Nanobody design against a Chloroflexota nitroreductase family oxidoreductase

The target was a deazaflavin-dependent oxidoreductase of the nitroreductase family, from a Chloroflexota bacterium.

Target sequence: MALPTAAYRLIGRLSTSRFDRRLHPLLYRLTGGRGIVGRVLGCEMVLLTTTGRASGKSRSVTLFAFPVDGGSVPGSWAVIGSRGGSKIIPGWYRNLVASPRATVQHRDRSFAARAREVSGEEYEGIFERAAHAYPGYRLYRAESPVHVPIVVLEPVGQSSVP

Starting nanobody, numbered sequentially rather than by an antibody scheme: QVQLQESGGGLVQAGGSLRLSCAASRSISIFAFLNWYRQPPGMQRELVATIFGDGGTYYADSVKGRFTISRDRARNTVYLQMNSLKPEDTGVYYCNAERYDGSRGKTYDYWGQGTQVTVSS

The predicted pose of the binder on its target:
């Protein structure tokens, strides 16, 4: 169900909080992406781990993620760098531009991935499906002073062998 | 344990070419990422190129168009072909392999000992 505009604004602000950025990835990792942290507002979430451009250290963030149908590697997820409508380009996006290597956890499964930024018709198709699932994205993009990037996280094969 | 051994470094004049090799002690198919890094004199190590498990490639802007990463799965070897070499390409080149263990949520990475590349003007 769609929420009032003010609710999407509040959710956007809360999603950038220090507690959410610090605690949510830890809880997601520890619970195997289950329970209350594995799915928020009817949207799937992933734990995205990237390499910090300046530090060289791993950085993890939890993001809404949307399955990508057709035209991409099976098992791919799209993530959107809206930061709840903020003016700040996400750190995970900057990291992926510098080094398109990532690891992705979705619920109890994990894989190594290549990041691929999308544009054109592919961008609009993914954006419309994401905004259908979470209408707040329409608000965030309309209010963003910068382009809102969409990145597809494609499994690269040869992920972990149990 | 995985062991990586680089070879093919040396002294070369500017504009010349060199091909680095990295032999792995295990199948390179187990790695999600196979990387070449370099460490210029007095500087921090930097990513040069990556080949992904699916065969896709990535290059740092400073080497794009001049360097080519490739692999030979039958020989468990990763290559870096370096053309149009410049003095600023001088440094120790390292092979690095990353395996992701999803059952443990851990990335394991393995490093070679490095091979020196010196490009004279």
């Amino acid at each position: 169900m769609a929420l009032p505009t003010a609710a999407y604004r509040l959710i956007g602000r809360l999603s950038t909080s220090r507690f959410d950025r610090r605690l949510h990835p830890l809880l997601y990792r520890l619970t195997g992406g289950r329970g209350i942290v594995g799915r928020v507002l009817g949207c799937e979430m992933v734990l995205l781990t990237t390499t910090g451009r300046a530090s060289g250290k791993s950085r993890s963030v939890t993001l809404f993620a949307f399955p990508v149908d057709g035209g991409s590697v099976p098992g791919s997820w799209a993530v959107i760098g809206s930061r709840g409508g903020s003016k700040i380009i996400p750190g995970w996006y900057r990291n992926l531009v510098a080094s398109p290597r990532a690891t992705v956890q979705h619920r109890d499964r994990s894989f190594a991935a290549r990041a691929r930024e999308v544009s054109g018709e592919e961008y609009e198709g993914i954006f419309e499906r994401a905004a259908h699932a979470y209408p707040g994205y329409r608000l965030y993009r309309a209010e963003s002073p910068v382009h809102v990037p969409i990145v597809v996280l494609e499994p690269v094969g040869q992920s972990s062998v149990p | 344990q995985v062991q990586l051994q680089e070879s093919g470094g040396g002294l070369v004049q500017a504009g010349g070419s060199l091909r680095l090799s990295c032999a792995a002690s295990r199948s390179i198919s187990i790695f999600a990422f196979l990387n070449w890094y370099r460490q210029p004199p007095g500087m921090q190590r930097e990513l040069v190129a990556t080949i992904f498990g699916d065969g896709g490639t990535y290059y740092a802007d400073s080497v794009k168009g001049r360097f080519t990463i490739s692999r030979d799965r039958a020989r468990n070897t990763v290559y870096l072909q370096m053309n149009s070499l410049k003095p600023e390409d001088t440094g120790v080149y390292y092979c690095n392999a990353e395996r992701y263990d999803g059952s443990r949520g851990k990335t394991y990475d393995y490093w070679g000992q490095g091979t020196q590349v010196t490009v004279s003007s």

All structures and effects described here were predicted by computer, not measured, and real binding may differ.

The first mutant was F33E + G53E. The binder's Phe33, in CDR1, lay against the target's Arg101 and Ala112, while Gly53 in CDR2 grazed the target's Val156. Were the binder to take on both swaps, the predicted result would be a large loss of binding. The mutant could not be placed reliably on the target. Putting charges beside largely nonpolar surfaces may have been costly, though neither swap could be blamed separately.

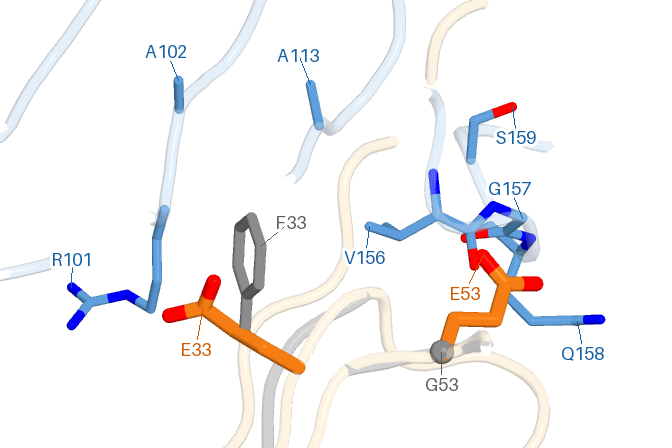
F33E + G53E laid onto the earlier pose, with old side chains in gray, new ones in orange and target residues, including Arg101 and Val156, in blue. These views use one predicted model apiece and draw its polar contacts as dashes; the description keeps to bonds found in a majority of the models.

F52N + Y100M changed two aromatic residues. Phe52 in CDR2 rested on the target's Arg114 and Val156. Tyr100 in CDR3 covered its strand residues Thr103, Ser110 and Phe111, and hydrogen bonded to Ser110. The bottom line was much poorer predicted binding. Again no dependable pose emerged, perhaps because too much contact surface went with the two rings.

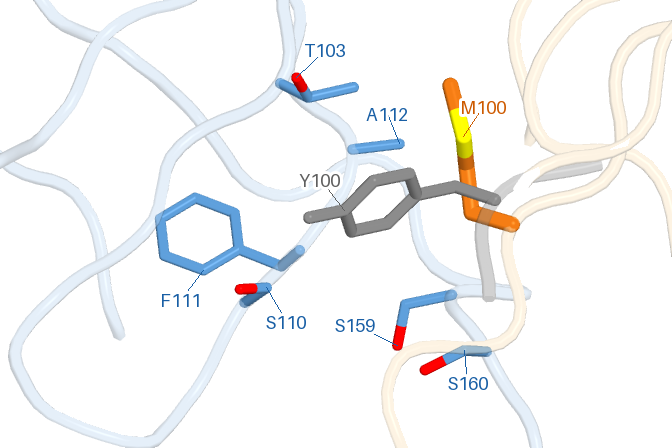
F52N + Y100M laid onto the earlier pose, showing Y100M near the target's Thr103, Ser110 and Phe111.

Y100L changed only that CDR3 tyrosine, with its Ser110 bond. Judged against the starting design, it conferred greatly improved predicted binding. Leu100 touched the same three target residues without the hydrogen bond. Further along the loop, new backbone hydrogen bonds linked the binder's Arg104 to the target's Arg29 and the binder's Gly105 to the target's Thr49. The more compact leucine probably let CDR3 settle closer. This became the best design so far.

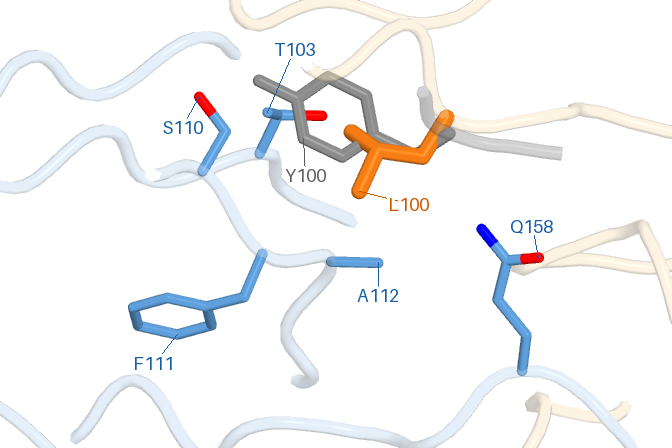
Y100L with the target's Thr103, Ser110 and Phe111.

G53L + L100E altered Gly53, which skimmed the target from Val156 to Ser159, and the newly installed Leu100. The predicted affinity trailed that of the best design so far by a wide margin. Leu53 reached the target's Gln158 and Ser159, while Glu100 added a contact with its Ala112 and a hydrogen bond to its Ser110. The cost of partly burying a carboxylate may have outweighed these gains, or leucine may have been too large at 53.

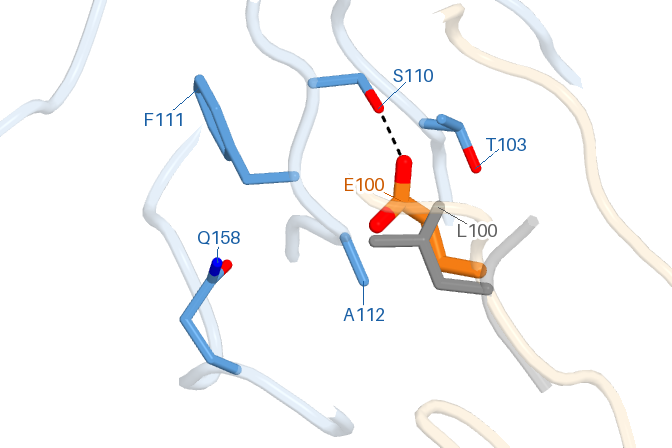
L100E, from G53L + L100E, with the target's Thr103, Ser110, Phe111 and Ala112.

Next came F52Y + S103R. The binder's Phe52 sat among the target's Pro100, Arg101, Arg114 and Val156, whereas its Ser103, in CDR3, had no consistent partner. Relative to the best design so far, predicted affinity was raised. Tyr52 kept the ring contacts and added a hydrogen bond to the backbone of the target's Pro100, although the binder's Gly105 lost its bond to Thr49. Arg103 found no stable partner either, so the new hydroxyl was the likelier cause, but it was not tested alone. Both swaps were carried forward.

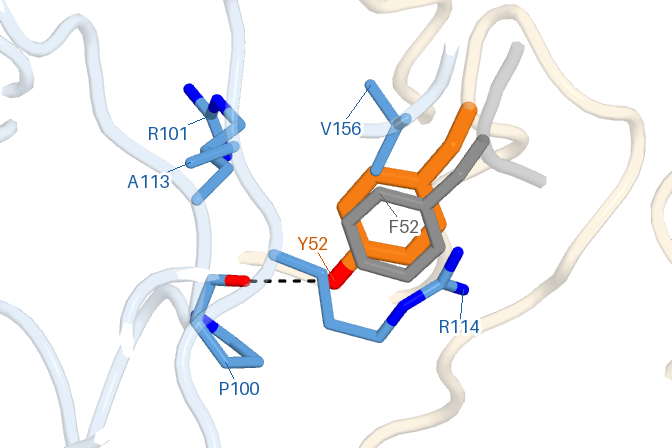
F52Y, from F52Y + S103R, with the target's Pro100, Arg101, Arg114 and Val156.

S29D replaced a CDR1 serine that only brushed the target's Ser159 and Ser160. It seemed to leave predicted affinity intact. Asp29 made glancing contact with the target's Gln158, and the bond from the binder's Gly105 to Thr49 reappeared without evident benefit. Position 29 was probably too peripheral to matter, and the swap was not kept.

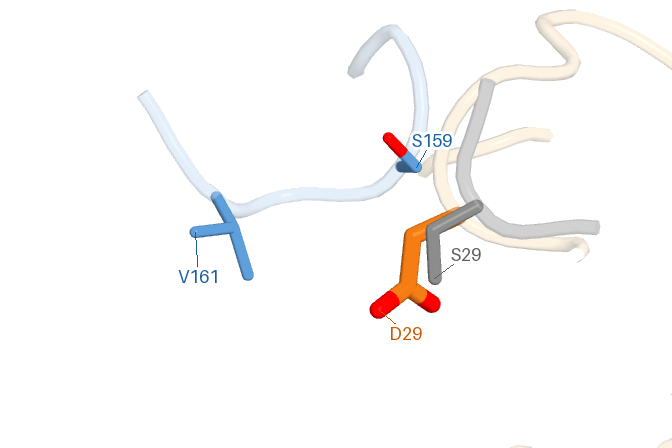
S29D with the target's Ser159 and Val161.

F31I + A32V also lay in CDR1. Both old residues lightly touched the target's Ser159, and Ala32 also approached its Ala112. Were the binder to adopt the pair, the expected result would be a loss of binding. Ile31 had no lasting contact, while Val32 pressed against Ala112. The contacts did not explain the loss, though two beta-branched side chains might have changed the loop's shape.

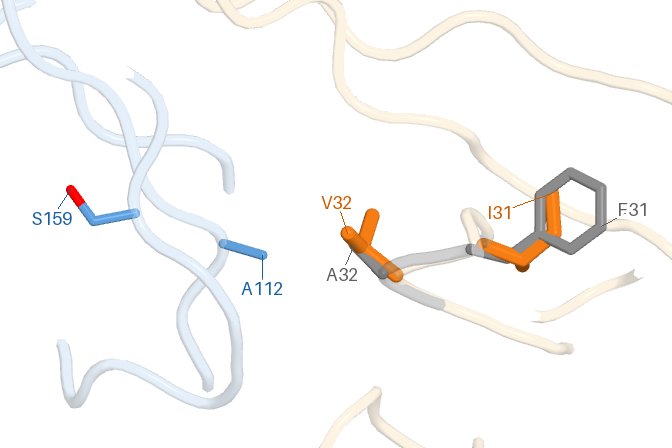
F31I + A32V with the target's Ala112 and Ser159.

G53A + G105S gave side chains to two binder glycines. Gly53 just reached the target's Val156, and Gly105 hovered near its Thr49, Thr103, Gln105 and Ser110. The bottom line was improved predicted binding. Ala53 nestled against the target's Val156 and Gln158. Ser105 made the backbone bond to Thr49, and both touched and hydrogen bonded to the target's Gln105. The binder's Gly102 also gained a backbone bond to the target's Ser110. Small side chains plausibly filled gaps and steadied the loops, though the credit could not be divided. Both swaps joined the best design so far.

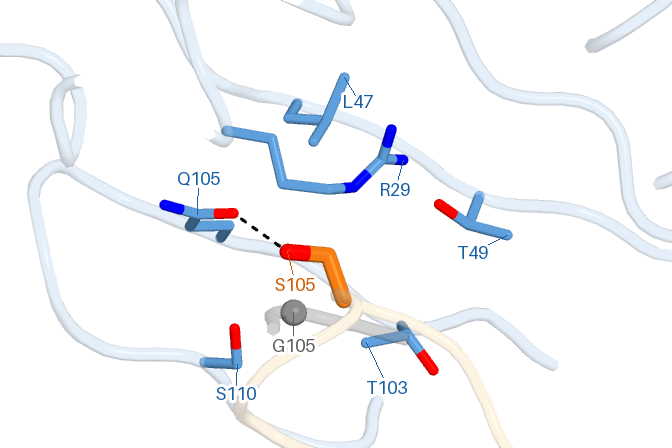
G105S, from G53A + G105S, with the target's Thr49, Thr103, Gln105 and Ser110.

Y52E replaced the tyrosine that bonded to the target's Pro100 backbone and leaned on its Arg101, Arg114 and Val156. Judged against the best design so far, it conferred sharply diminished binding in the prediction. No trustworthy pose was found. Two nearby arginines might appear to suit glutamate, but this site evidently favored a broad ring that could lie along them and cover the valine.

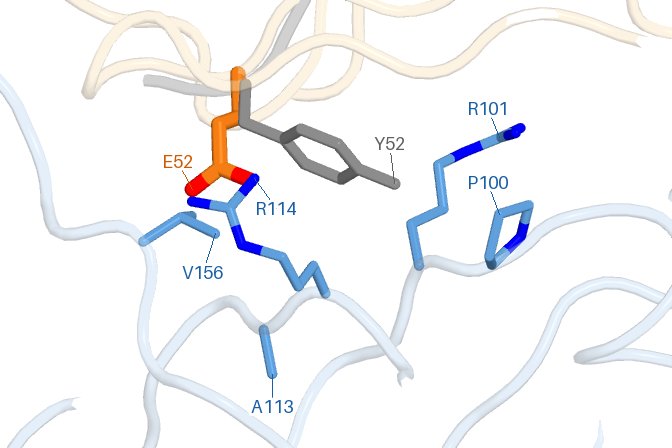
Y52E laid onto the earlier pose, with the target's Pro100, Arg101, Arg114 and Val156.

In S29K + Y58E, the binder's Ser29 had no regular partner, and Tyr58 in CDR2 rested on the target's Pro100. The computed affinity fell far behind that of the best design so far. Lys29 made a backbone bond to the target's Gln158. Glu58 stayed on Pro100 and formed a salt bridge with the target's Arg114, which also gained a backbone bond from the binder's Thr57. However, the binder's Asp54 lost its own salt bridge to Arg114, Tyr52 lost its bond to Pro100, and Phe33 left the target's Ala113. Glu58 may have competed for the arginine and shifted CDR2.

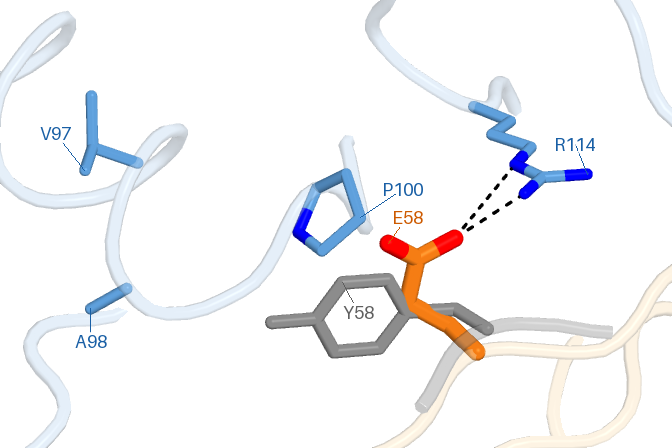
Y58E, from S29K + Y58E, with the target's Pro100 and Arg114.

S105T added a methyl group to the binder serine that bonded to the target's Thr49 and Gln105. Relative to the best design so far, predicted affinity was greatly lowered. Thr105 touched the target's Leu47 and Gln105, but both original bonds gave way to a backbone bond with its Thr103. The binder's Gly102 and Arg104 lost their backbone bonds too. The branched side chain probably pushed the CDR3 tip out of position.

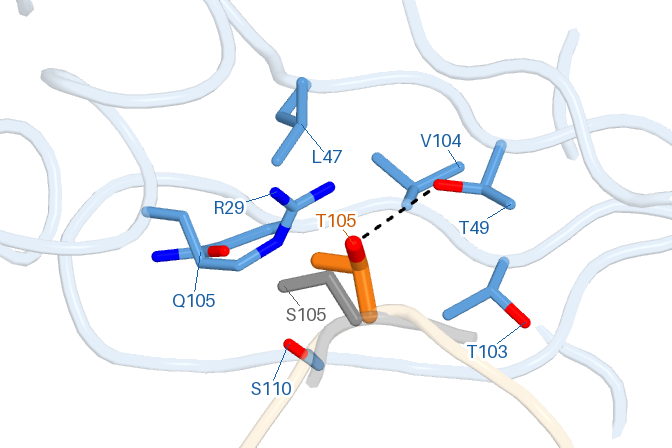
S105T with the target's Leu47, Thr49, Thr103 and Gln105.

F33V shrank the CDR1 residue that spanned the target's Arg101, Ala112 and Ala113. It seemed to diminish predicted affinity severely, and the mutant had no reliable pose. Valine is also nonpolar, so the size and flat face of the ring were probably what counted.

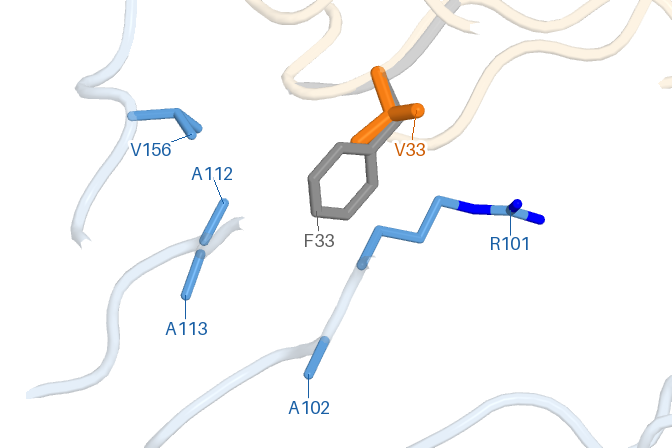
F33V laid onto the earlier pose, with the target's Arg101, Ala112 and Ala113.

L100Y restored the original residue where the binder's Leu100 met the target's Thr103 and Phe111. Were the binder to revert, the predicted result would be a large loss of binding. Tyr100 regained its hydrogen bond to the target's Ser110, but the binder's Gly102 and Arg104 lost their backbone bonds and Phe33 came off the target's Ala113. This supported the idea that tyrosine held the rest of CDR3 away from its best fit.

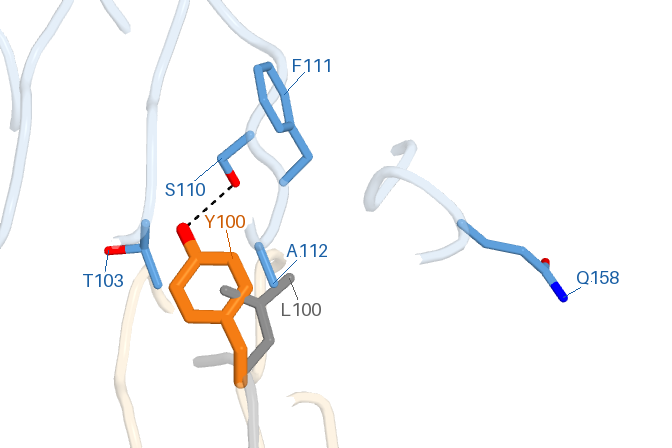
L100Y with the target's Thr103, Ser110 and Phe111.

G102S + R104G changed the CDR3 residues that made backbone bonds to the target's Ser110 and Arg29, respectively. The bottom line was far poorer computed binding. Ser102 now bonded to the target's Ser160, and Gly104 took over Ser110. The binder's Ser105 left the target's Gln105 for Arg29, and Phe33 picked up the target's Ala102. Moving the glycine, which permits unusual backbone angles, probably reshaped the loop.

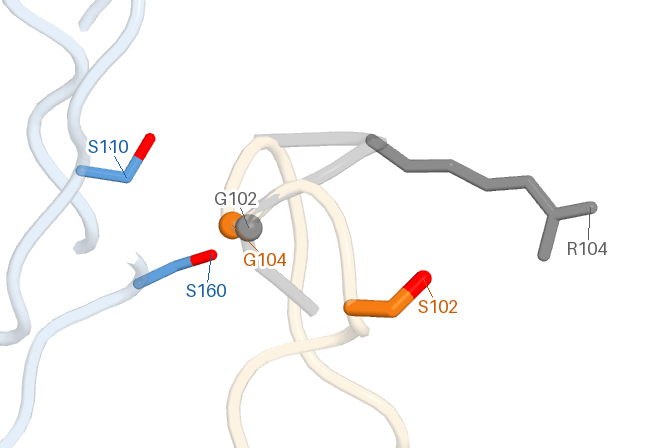
G102S + R104G with the old binder laid onto the new pose, showing the target's Ser110 and Ser160.

S105F put a ring in place of the serine bonded to the target's Thr49 and Gln105. Judged against the best design so far, it conferred diminished predicted binding. Phe105 spread over the target's Gln105, Asp108, Arg109 and Ser110, but the serine's bonds vanished, as did those of the binder's Gly102 and Arg104. The added surface may have partly compensated, since the loss was smaller than with threonine.

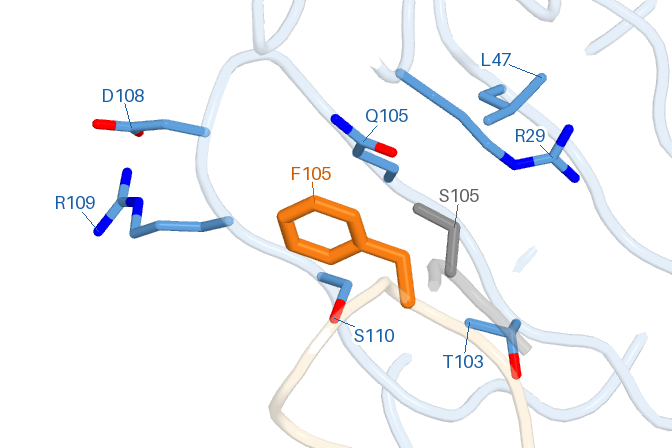
S105F with the target's Gln105, Asp108, Arg109 and Ser110.

A53F + L100H replaced Ala53, beside the target's Val156 and Gln158, and Leu100, on its Thr103 and Phe111. The predicted affinity was far below that of the best design so far. Phe53 added the target's Gly157, and His100 touched more of the target and hydrogen bonded to its Ser110. The binder's Thr107 also bonded to the target's Thr103. Yet the binder's Arg104 and Ser105 lost their backbone bonds, suggesting that one or both rings displaced the CDR3 tip.

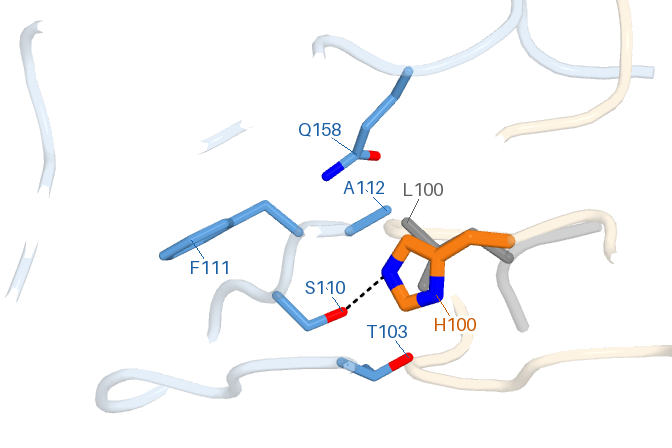
L100H, from A53F + L100H, with the target's Thr103, Ser110, Phe111 and Gln158.

S29Y enlarged a CDR1 serine that had no persistent target contact. Relative to the best design so far, predicted affinity was neither raised nor lowered. Tyr29 merely grazed the target's Ser159 and Ser160, as would fit a position at the rim, and the swap was not kept.

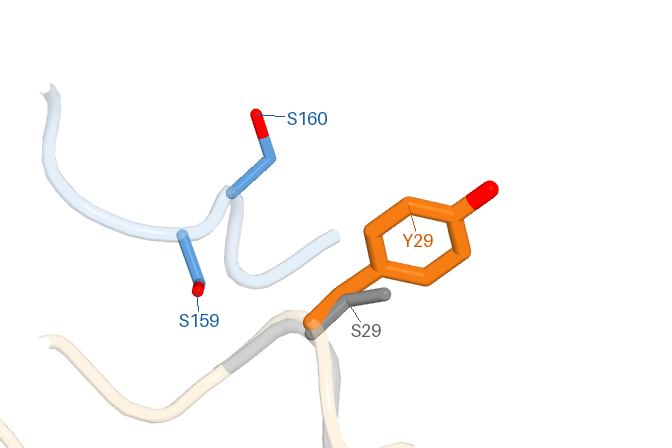
S29Y with the target's Ser159 and Ser160.

The best design overall carried F52Y + G53A + Y100L + S103R + G105S. It had a confidently modelled interface and far better predicted binding than the start.

Final sequence: QVQLQESGGGLVQAGGSLRLSCAASRSISIFAFLNWYRQPPGMQRELVATIYADGGTYYADSVKGRFTISRDRARNTVYLQMNSLKPEDTGVYYCNAERLDGRRSKTYDYWGQGTQVTVSS

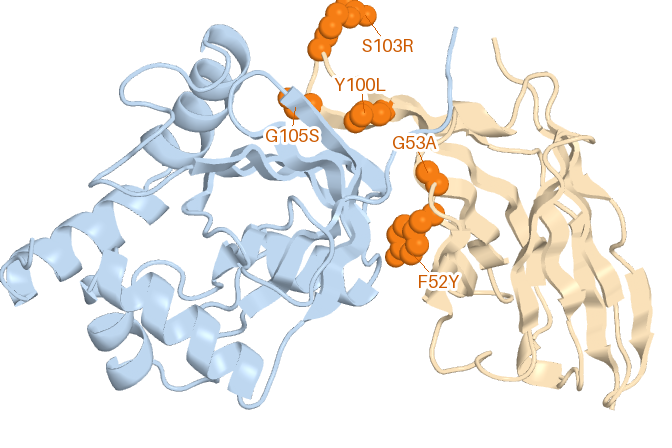
The final complex, with the target in pale blue, the binder in pale orange and side chains that differ from the start as orange spheres.

Against this target, the predictions favored aromatic rings at binder positions 33 and 52: phenylalanine over the target's Arg101, Ala112 and Ala113, and tyrosine between its Arg101, Arg114 and Val156, bonded to the Pro100 backbone. Alanine fitted at 53, and Tyr58 covered the target's Pro100. The binder's Asp54 and Glu98 formed salt bridges with the target's Arg114 and Arg101, respectively, though neither was varied. In CDR3, the predictions favored leucine at 100, glycine at 102, arginine at 104 and a small, unbranched serine at 105, which together accompanied backbone bonds to the target's Ser110, Arg29 and Thr49.

The predictions disfavored trading the interface rings for acidic or smaller residues, adding branching or bulk at 105, and moving the CDR3 glycine. Every design in which the side chain at 100 hydrogen bonded to the target's Ser110 fared worse than its leucine counterpart, though some carried a second swap. Position 29 accepted aspartate or tyrosine without gain. New contacts generally did not help when they came at the cost of the CDR3 backbone bonds.